# Reviewing a nanobody designed against ribosomal protein uL5

Target, large ribosomal subunit protein uL5 from Planctomycetota: MEKTTKPRLRKIYDEQVRSRLKNDFNLGNVMQIPRLKKITVNMGLGVEAKDKRHLAAHTDELSKITSQKPMLQHARKSAATFKLRQGDPVGLKVTLRGERMWYFLDKLVNVAIPRIRDFNGIKPGFDRRGNFTFGLTDQTIFPEVKIDKVTRQQGMDVCLTISGGSDDLSRAMLEGLGFPLKRKAQAKGKA

Starting nanobody (VHH): QVQLVESGGGSVQAGGSLRLSCAASGVTLSTYRLGWFRQAPGKQREFVAAINWLGNVAYYADSVKGRFTITRDNAKNTMYLQMDSLKPEDTAVYYCNAEYVATDDPEYLYWGQGTQVTVSS

Predicted starting complex, target first:
Amino acid sequence: MEKTTKPRLRKIYDEQVRSRLKNDFNLGNVMQIPRLKKITVNMGLGVEAKDKRHLAAHTDELSKITSQKPMLQHARKSAATFKLRQGDPVGLKVTLRGERMWYFLDKLVNVAIPRIRDFNGIKPGFDRRGNFTFGLTDQTIFPEVKIDKVTRQQGMDVCLTISGGSDDLSRAMLEGLGFPLKRKAQAKGKA
Amino acid sequence: QVQLVESGGGSVQAGGSLRLSCAASGVTLSTYRLGWFRQAPGKQREFVAAINWLGNVAYYADSVKGRFTITRDNAKNTMYLQMDSLKPEDTAVYYCNAEYVATDDPEYLYWGQGTQVTVSS
């Protein structure tokens, strides 16, 4: 029998983070409490998407990383500087919701990010509506990607769509979930 | 009006222990990320430990992992650094700080004045 197990980070959010956000920031309306709605992962391949071998390889990689089949993205306008025509394949996109979203976040924070060399925290990229975007430069930080089968290093953008409309509260939520935002503290200056 | 005051510093022999405290006034620490930094003579201030605003994740410099423990007590508006197995290399002035969790604006980053820790061999 397959029994659905609640994702670890969803449990932490439900049991600790949500109530502390409400209480410590005096949120009277439950709609003000930030909630993770979806995670979007995008691989911008540019001209490499025209090479069927590279496209197939990166599609397989992203499918294994996210446990979900990527959607092929096409150019909306021609860009002569990049030798792109309207309708050309340019990238791969996956939108994660529900349990797959929470499992991916846990893997990202606790498995993949710690494998980044010289990691100093993720620089904040909030959009003034509570959403957060950041980039990864190397797909091999994910254990599903076998290093001996990689012919090309490929980065990706990760967007966390968060309700509530506040960058400040979204930052607090992400810190509570263990998301490794870049630390502000520094050695310079007087004490 | 906001003040962070360190205490618990002093002199101890190598292998000994000290417990530093950082008490706050003029601000409630419950929504702050808290940290300890140190500065040895002639060196730049370096990170020692931090604890997130929920108290569920702590961070340590590699040089102190396994020896130092950071904790917070929101009811007393105070945080602590337990320093065990002290080495002469730990000799420094230790500073606490508090950084508001919801912004990176420097106006919401507070520092204490520091407390001296000296470890003799």

The site on the target had two parts. On a helical surface, Val17, Leu21, Phe25, Ala172 and Gly176 lay among the charged Arg20, Asp24, Asp168, Arg171 and Glu175. Beyond it ran a basic C-terminal tail carrying Arg183, Lys184, Lys188 and Lys190.

Residues are numbered sequentially along each chain, not by an antibody scheme. All structures and binding effects described here were computed rather than measured. Each step was made on, and compared with, the best design so far, called the incumbent.

## Step 1: W53T

Given W53T in CDR2, binding was expected to be greatly diminished. The binder's Trp53 had rested against the target's Arg20, Leu21, Asp24, Phe25 and Ala172, and hydrogen-bonded to the Ala172 backbone. With threonine, no reliable complex emerged, probably because so small a side chain could not span this surface.

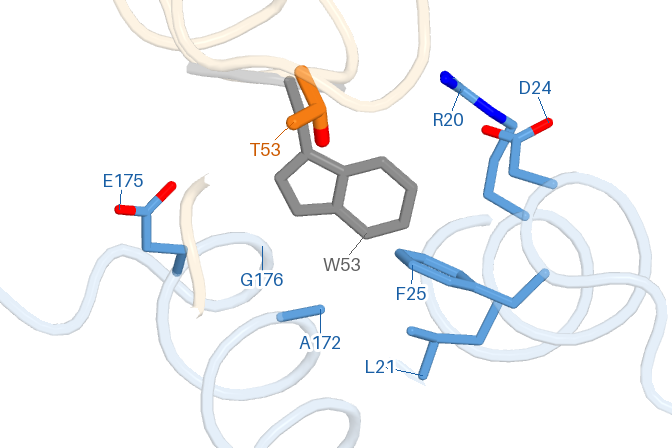
W53T laid onto the earlier design's pose, with the old side chain gray, the new one orange, and target residues including Leu21, Phe25 and Ala172 blue. Throughout, dashed lines are the polar contacts of just the one model drawn; a bond that most other predictions lack is treated as absent in the text.

## Step 2: T103S

With T103S in CDR3, the binder appeared to roughly match the incumbent in predicted binding, and the starting design stayed. Thr103 had grazed the target's Asp168 and Arg171, while serine grazed only Asp168, suggesting that the methyl group contributed little. Elsewhere, binder Phe37 reached target Ala187, but binder Arg33 approached the like charge of target Arg171.

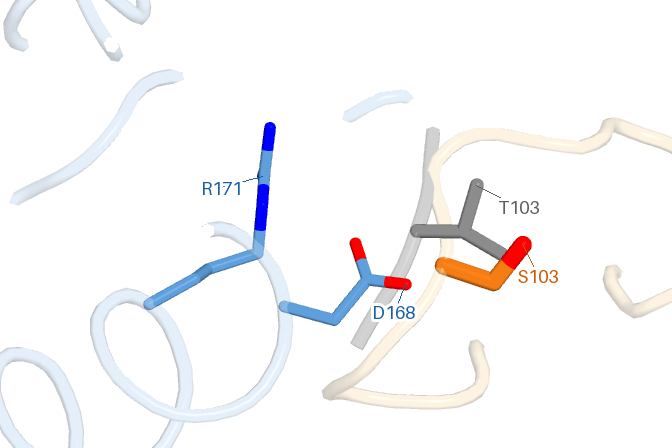
T103S beside the target's Asp168 and Arg171.

## Step 3: T103S and P106I

The predicted effect of pairing T103S with P106I in CDR3 was favorable, and both were carried forward. Ser103 made a backbone hydrogen bond to the target's Lys184, replacing one from binder Asp104, and framework Arg45 met target Gly189. Ile106, like the proline before it, only brushed Lys184.

Since T103S alone had been neutral, P106I seemed to matter, by itself or together with the serine. Removing proline's ring may have let the loop settle differently against the tail.

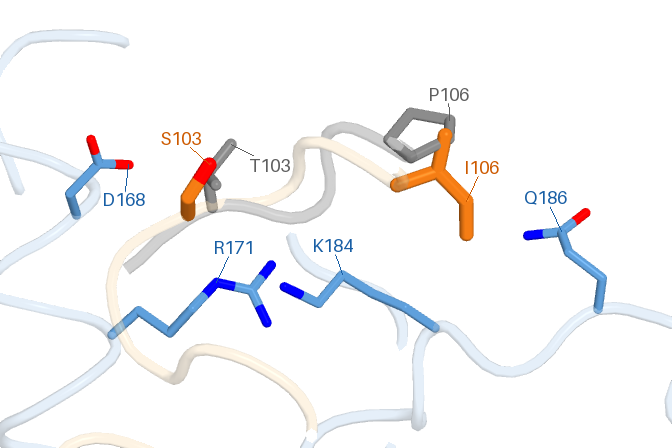
T103S and P106I with the target's Asp168, Arg171, Lys184 and Gln186.

## Step 4: E99Q

Predicted affinity after E99Q in CDR3 was sharply reduced. The binder's Glu99 had lain against the target's Lys184 and hydrogen-bonded to its backbone, whereas the variant could not be placed with confidence. Glutamine is about the same size but neutral, which suggested that negative charge mattered beside the basic tail.

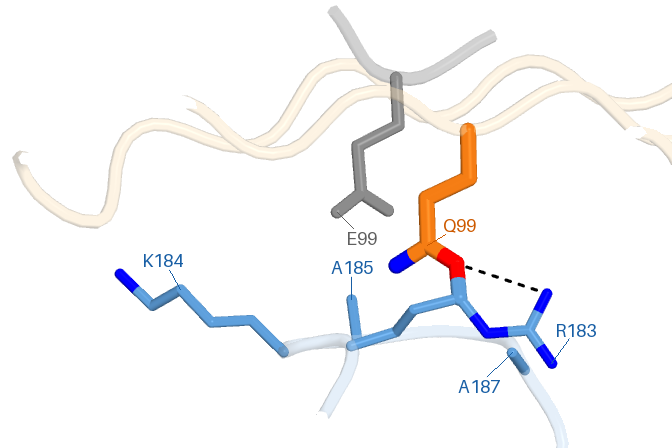
E99Q near the target's Arg183, Lys184, Ala185 and Ala187.

## Step 5: A50Y and N52R

The computed verdict on A50Y with N52R, both in CDR2, was much worse binding. Ala50 had made marginal contact with the target's Arg183, and Asn52 had hydrogen-bonded to the backbone of target Glu175. The variant had no dependable binding mode. Either larger residue could have crowded the interface, and arginine may have forfeited that short-range bond, but their effects were not separated.

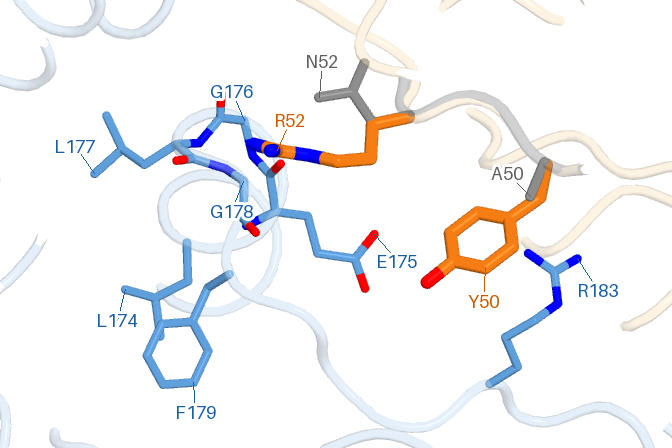
A50Y and N52R laid onto the earlier pose, with target residues including Glu175, Gly176 and Arg183.

## Step 6: W53T and L109F

Given W53T in CDR2 and L109F in CDR3, the model expected far weaker binding. Trp53 had covered the target's helical surface, and Leu109 had leaned on the tail's Lys184 and Ala185. No convincing complex remained. W53T had done as much alone, so this step said little about phenylalanine at binder position 109.

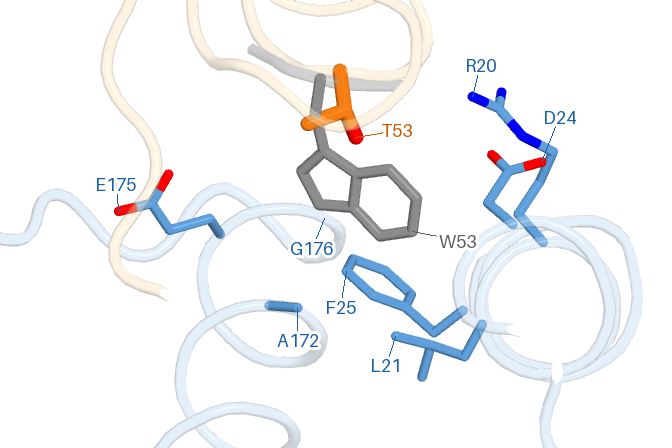
W53T superimposed on the earlier pose, among target residues including Arg20, Leu21, Phe25 and Ala172.

## Step 7: S103W and D104Y

The modelled effect of S103W with D104Y in CDR3 was strongly unfavorable. In the incumbent, the Ser103 backbone bonded to the target's Lys184, and Asp104 formed a salt bridge with target Arg171. The variant's placement was uncertain. Losing the acid, forcing two aromatic side chains into a polar region, or both could have been responsible.

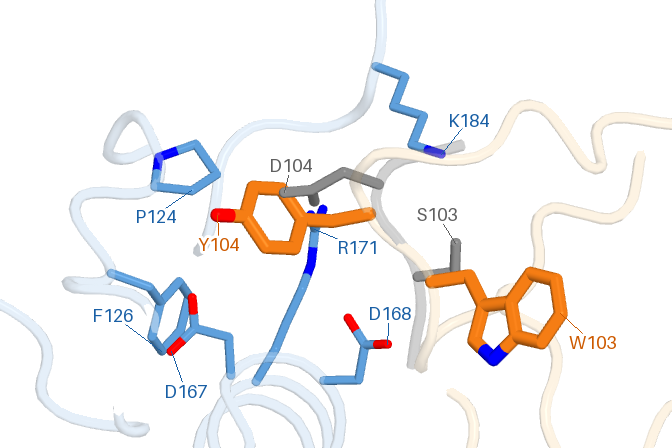
S103W and D104Y with target residues including Asp168, Arg171 and Lys184.

## Step 8: L109D

With L109D in CDR3, the binder was predicted to outbind the incumbent, and the change was kept. Leucine had offered only nonpolar contact to the target's Lys184 and Ala185, while aspartate formed a salt bridge with Lys184. Binder Trp53 also gained contact with target Gly176, although binder Asn56 lost its hydrogen bond to that residue and framework Arg45 left target Gly189. Pairing an acid with the basic tail plausibly outweighed those losses.

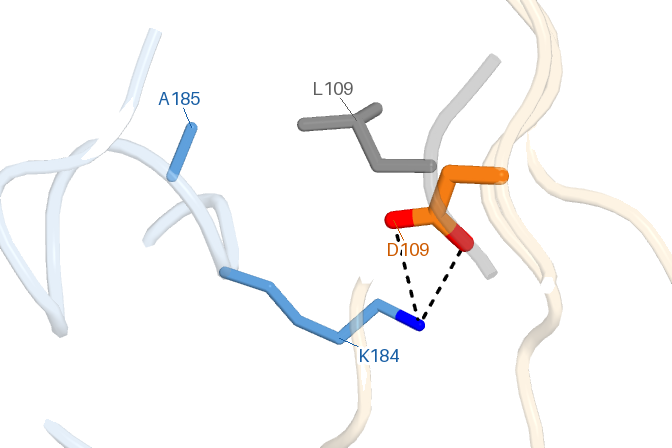
L109D beside the target's Lys184 and Ala185.

## Step 9: E99D

Computed affinity after E99D in CDR3 was greatly reduced. Asp99 kept the contact with the target's Lys184 and even added a salt bridge to it. However, binder Asp109 switched its own bridge from Lys184 to target Arg183, and binder Arg33 lost its bridge to target Glu175.

The shorter acid seemed to gain a local interaction at the expense of the wider network. Together with E99Q, this suggested that position 99 needed both glutamate's charge and its reach.

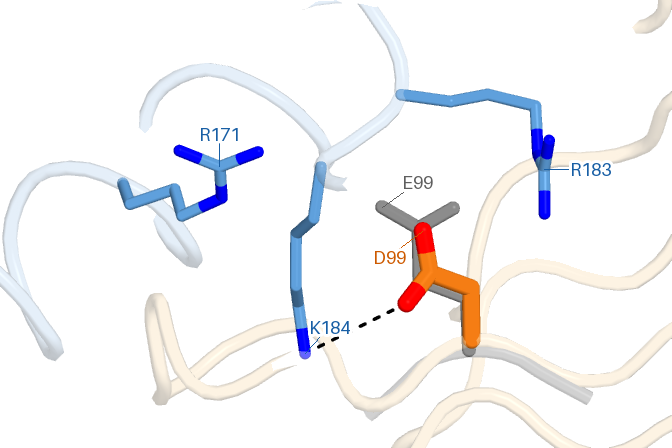
E99D with the target's Arg171, Arg183 and Lys184.

## Step 10: L54I

The verdict on L54I in CDR2 was improved predicted binding, and this variant became the incumbent. Isoleucine retained leucine's contacts with the target's Val17, Arg20 and Gly176 and added Gln16. Branching nearer the backbone may have fitted this helical surface better.

The binder's framework also engaged more of the target's tail, which may have contributed: Phe37 met Ala187, Glu46 met Lys188, and Arg45 formed a backbone-to-backbone hydrogen bond with Lys188.

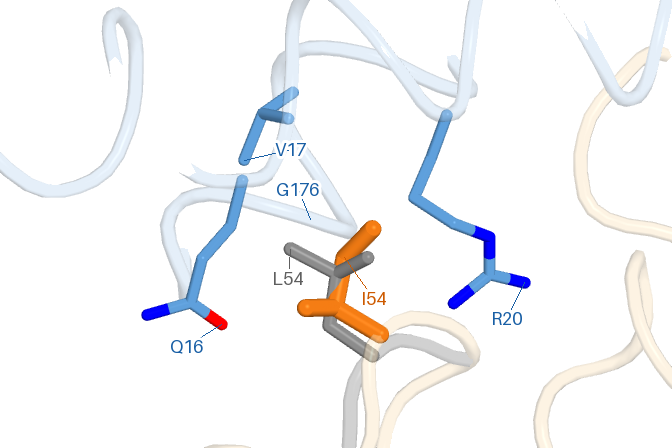
L54I with the target's Gln16, Val17, Arg20 and Gly176.

## Step 11: N56Y and V101D

Given N56Y in CDR2 and V101D in CDR3, expected binding fell steeply. Asn56 had only skimmed the target's Ile12, Gln16 and Gly176. Val101 had sat against target Ala172 and Glu175, its backbone bonded to Arg171 and Ala172. No trustworthy complex was found. Placing an acid next to Glu175 was a plausible cause, though the tyrosine could not be cleared.

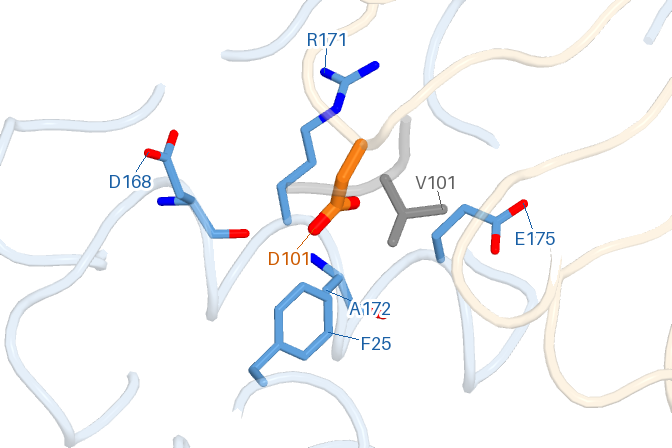
V101D laid onto the earlier pose, with target residues including Arg171, Ala172 and Glu175.

## Step 12: N56D and A102G

With N56D in CDR2 and A102G in CDR3, the binder was predicted to fall far short of the incumbent. Asn56 had been peripheral, while Ala102 had nestled against the target's Phe25 and Asp168. The variant's position was unresolved. Glycine would remove a methyl group and loosen the loop, but the new charge at position 56 might also have hurt.

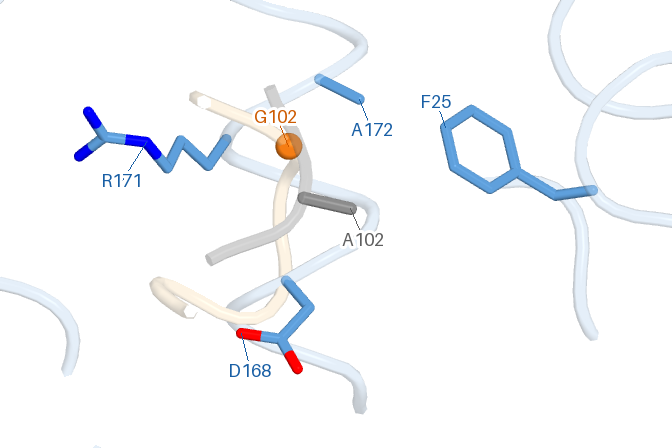
A102G laid onto the earlier pose, near the target's Phe25, Asp168, Arg171 and Ala172.

## Step 13: T31Y and D109E

The predicted effect of T31Y in CDR1 with D109E in CDR3 was highly unfavorable. Thr31 had touched the target's Asp24 and Phe25, and Asp109 had paired with target Lys184. The model could not settle on a bound arrangement. Tyrosine may have been too bulky, or glutamate too long for the salt bridge's geometry; neither was tried alone.

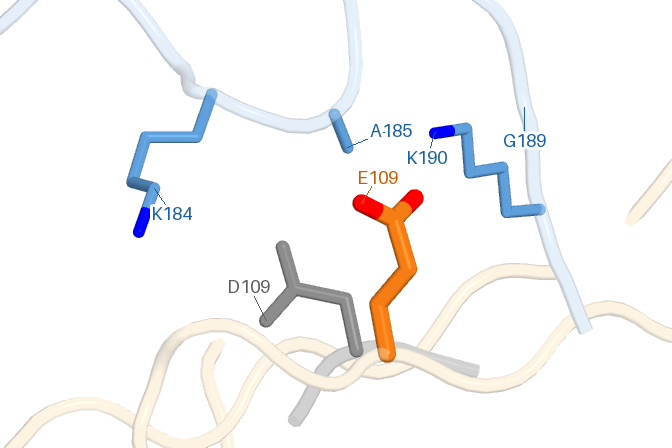
D109E with the target's Lys184, Ala185, Gly189 and Lys190.

## Step 14: T31E and Y100F

Modelled affinity after T31E in CDR1 and Y100F in CDR3 was much lower. Both original residues had contacted the target's Phe25, and the Tyr100 backbone had bonded to target Lys184. The variant gave no reliable structure for comparison. Phenylalanine could in principle keep both of tyrosine's interactions, so suspicion fell, without proof, on a larger, acidic residue 31 beside target Asp24.

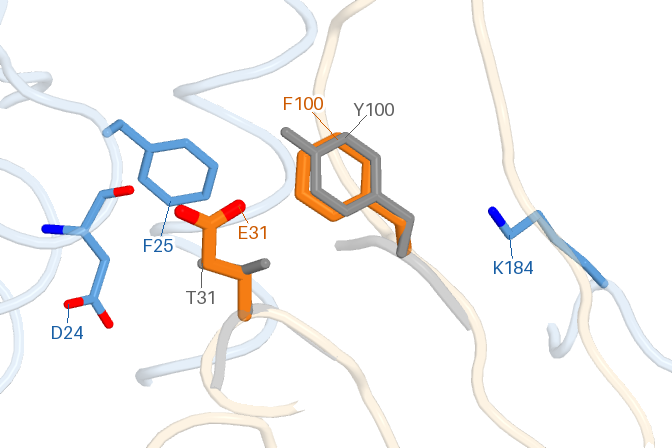
T31E and Y100F laid onto the earlier pose, with the target's Asp24, Phe25 and Lys184.

## Step 15: W53L

The computed verdict on W53L in CDR2 was far worse binding. Trp53 had spanned the target's Arg20, Leu21, Asp24 and Phe25 on one side and Ala172, Glu175 and Gly176 on the other. Leucine, like threonine, left the complex poorly defined. Hydrophobicity alone therefore seemed insufficient without the indole's breadth and its hydrogen bond to the Ala172 backbone.

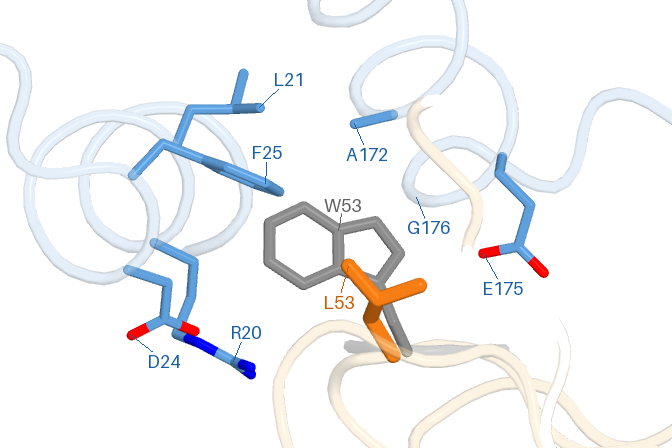
W53L laid onto the earlier pose, among target residues including Leu21, Phe25, Ala172 and Glu175.

## The resulting design: L54I, T103S, P106I and L109D

The best design overall came from step 10 and was predicted to bind far better than the start, with a confidently modelled interface.

Final nanobody: QVQLVESGGGSVQAGGSLRLSCAASGVTLSTYRLGWFRQAPGKQREFVAAINWIGNVAYYADSVKGRFTITRDNAKNTMYLQMDSLKPEDTAVYYCNAEYVASDDIEYDYWGQGTQVTVSS

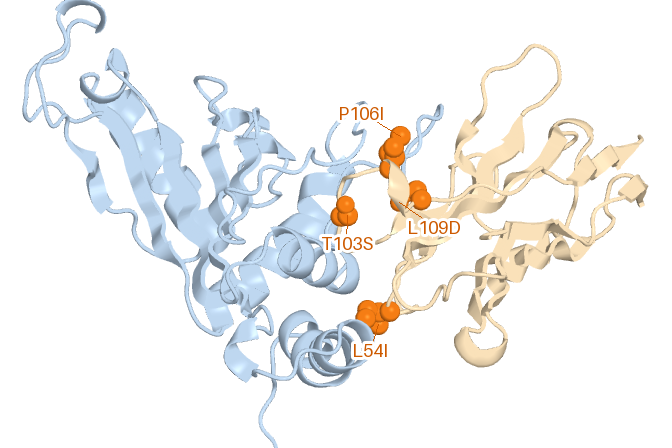
The whole final complex, with the target pale blue, the binder pale orange, and the side chains changed by L54I, T103S, P106I and L109D as orange spheres.

## What this target wants from a binder

On the helical surface, the predictions favored tryptophan at binder position 53, reaching from target Leu21 and Phe25 to Ala172, with isoleucine beside it at 54. The binder's compact Thr31, Asn52, Val101 and Ala102 and its aromatic Tyr100 completed this face, although they were only ever changed alongside another residue.

Along the basic tail, the predictions favored acids near target Lys184: glutamate at binder position 99 and aspartate at 109. Ser103 with Ile106 suited the loop between them, and framework Phe37, Arg45 and Phe47 held more of the tail. The salt bridge from binder Arg33 to target Glu175 also looked worth preserving.

The clearest things to avoid were shrinking Trp53 and neutralizing or shortening Glu99. Less certainly, the paired changes argued against bulk at binder positions 31, 50, 52, 103 and 104, glycine at 102, and new acids facing the target's Asp24 or Glu175. An added salt bridge was not enough to improve predicted binding when neighboring ones were lost.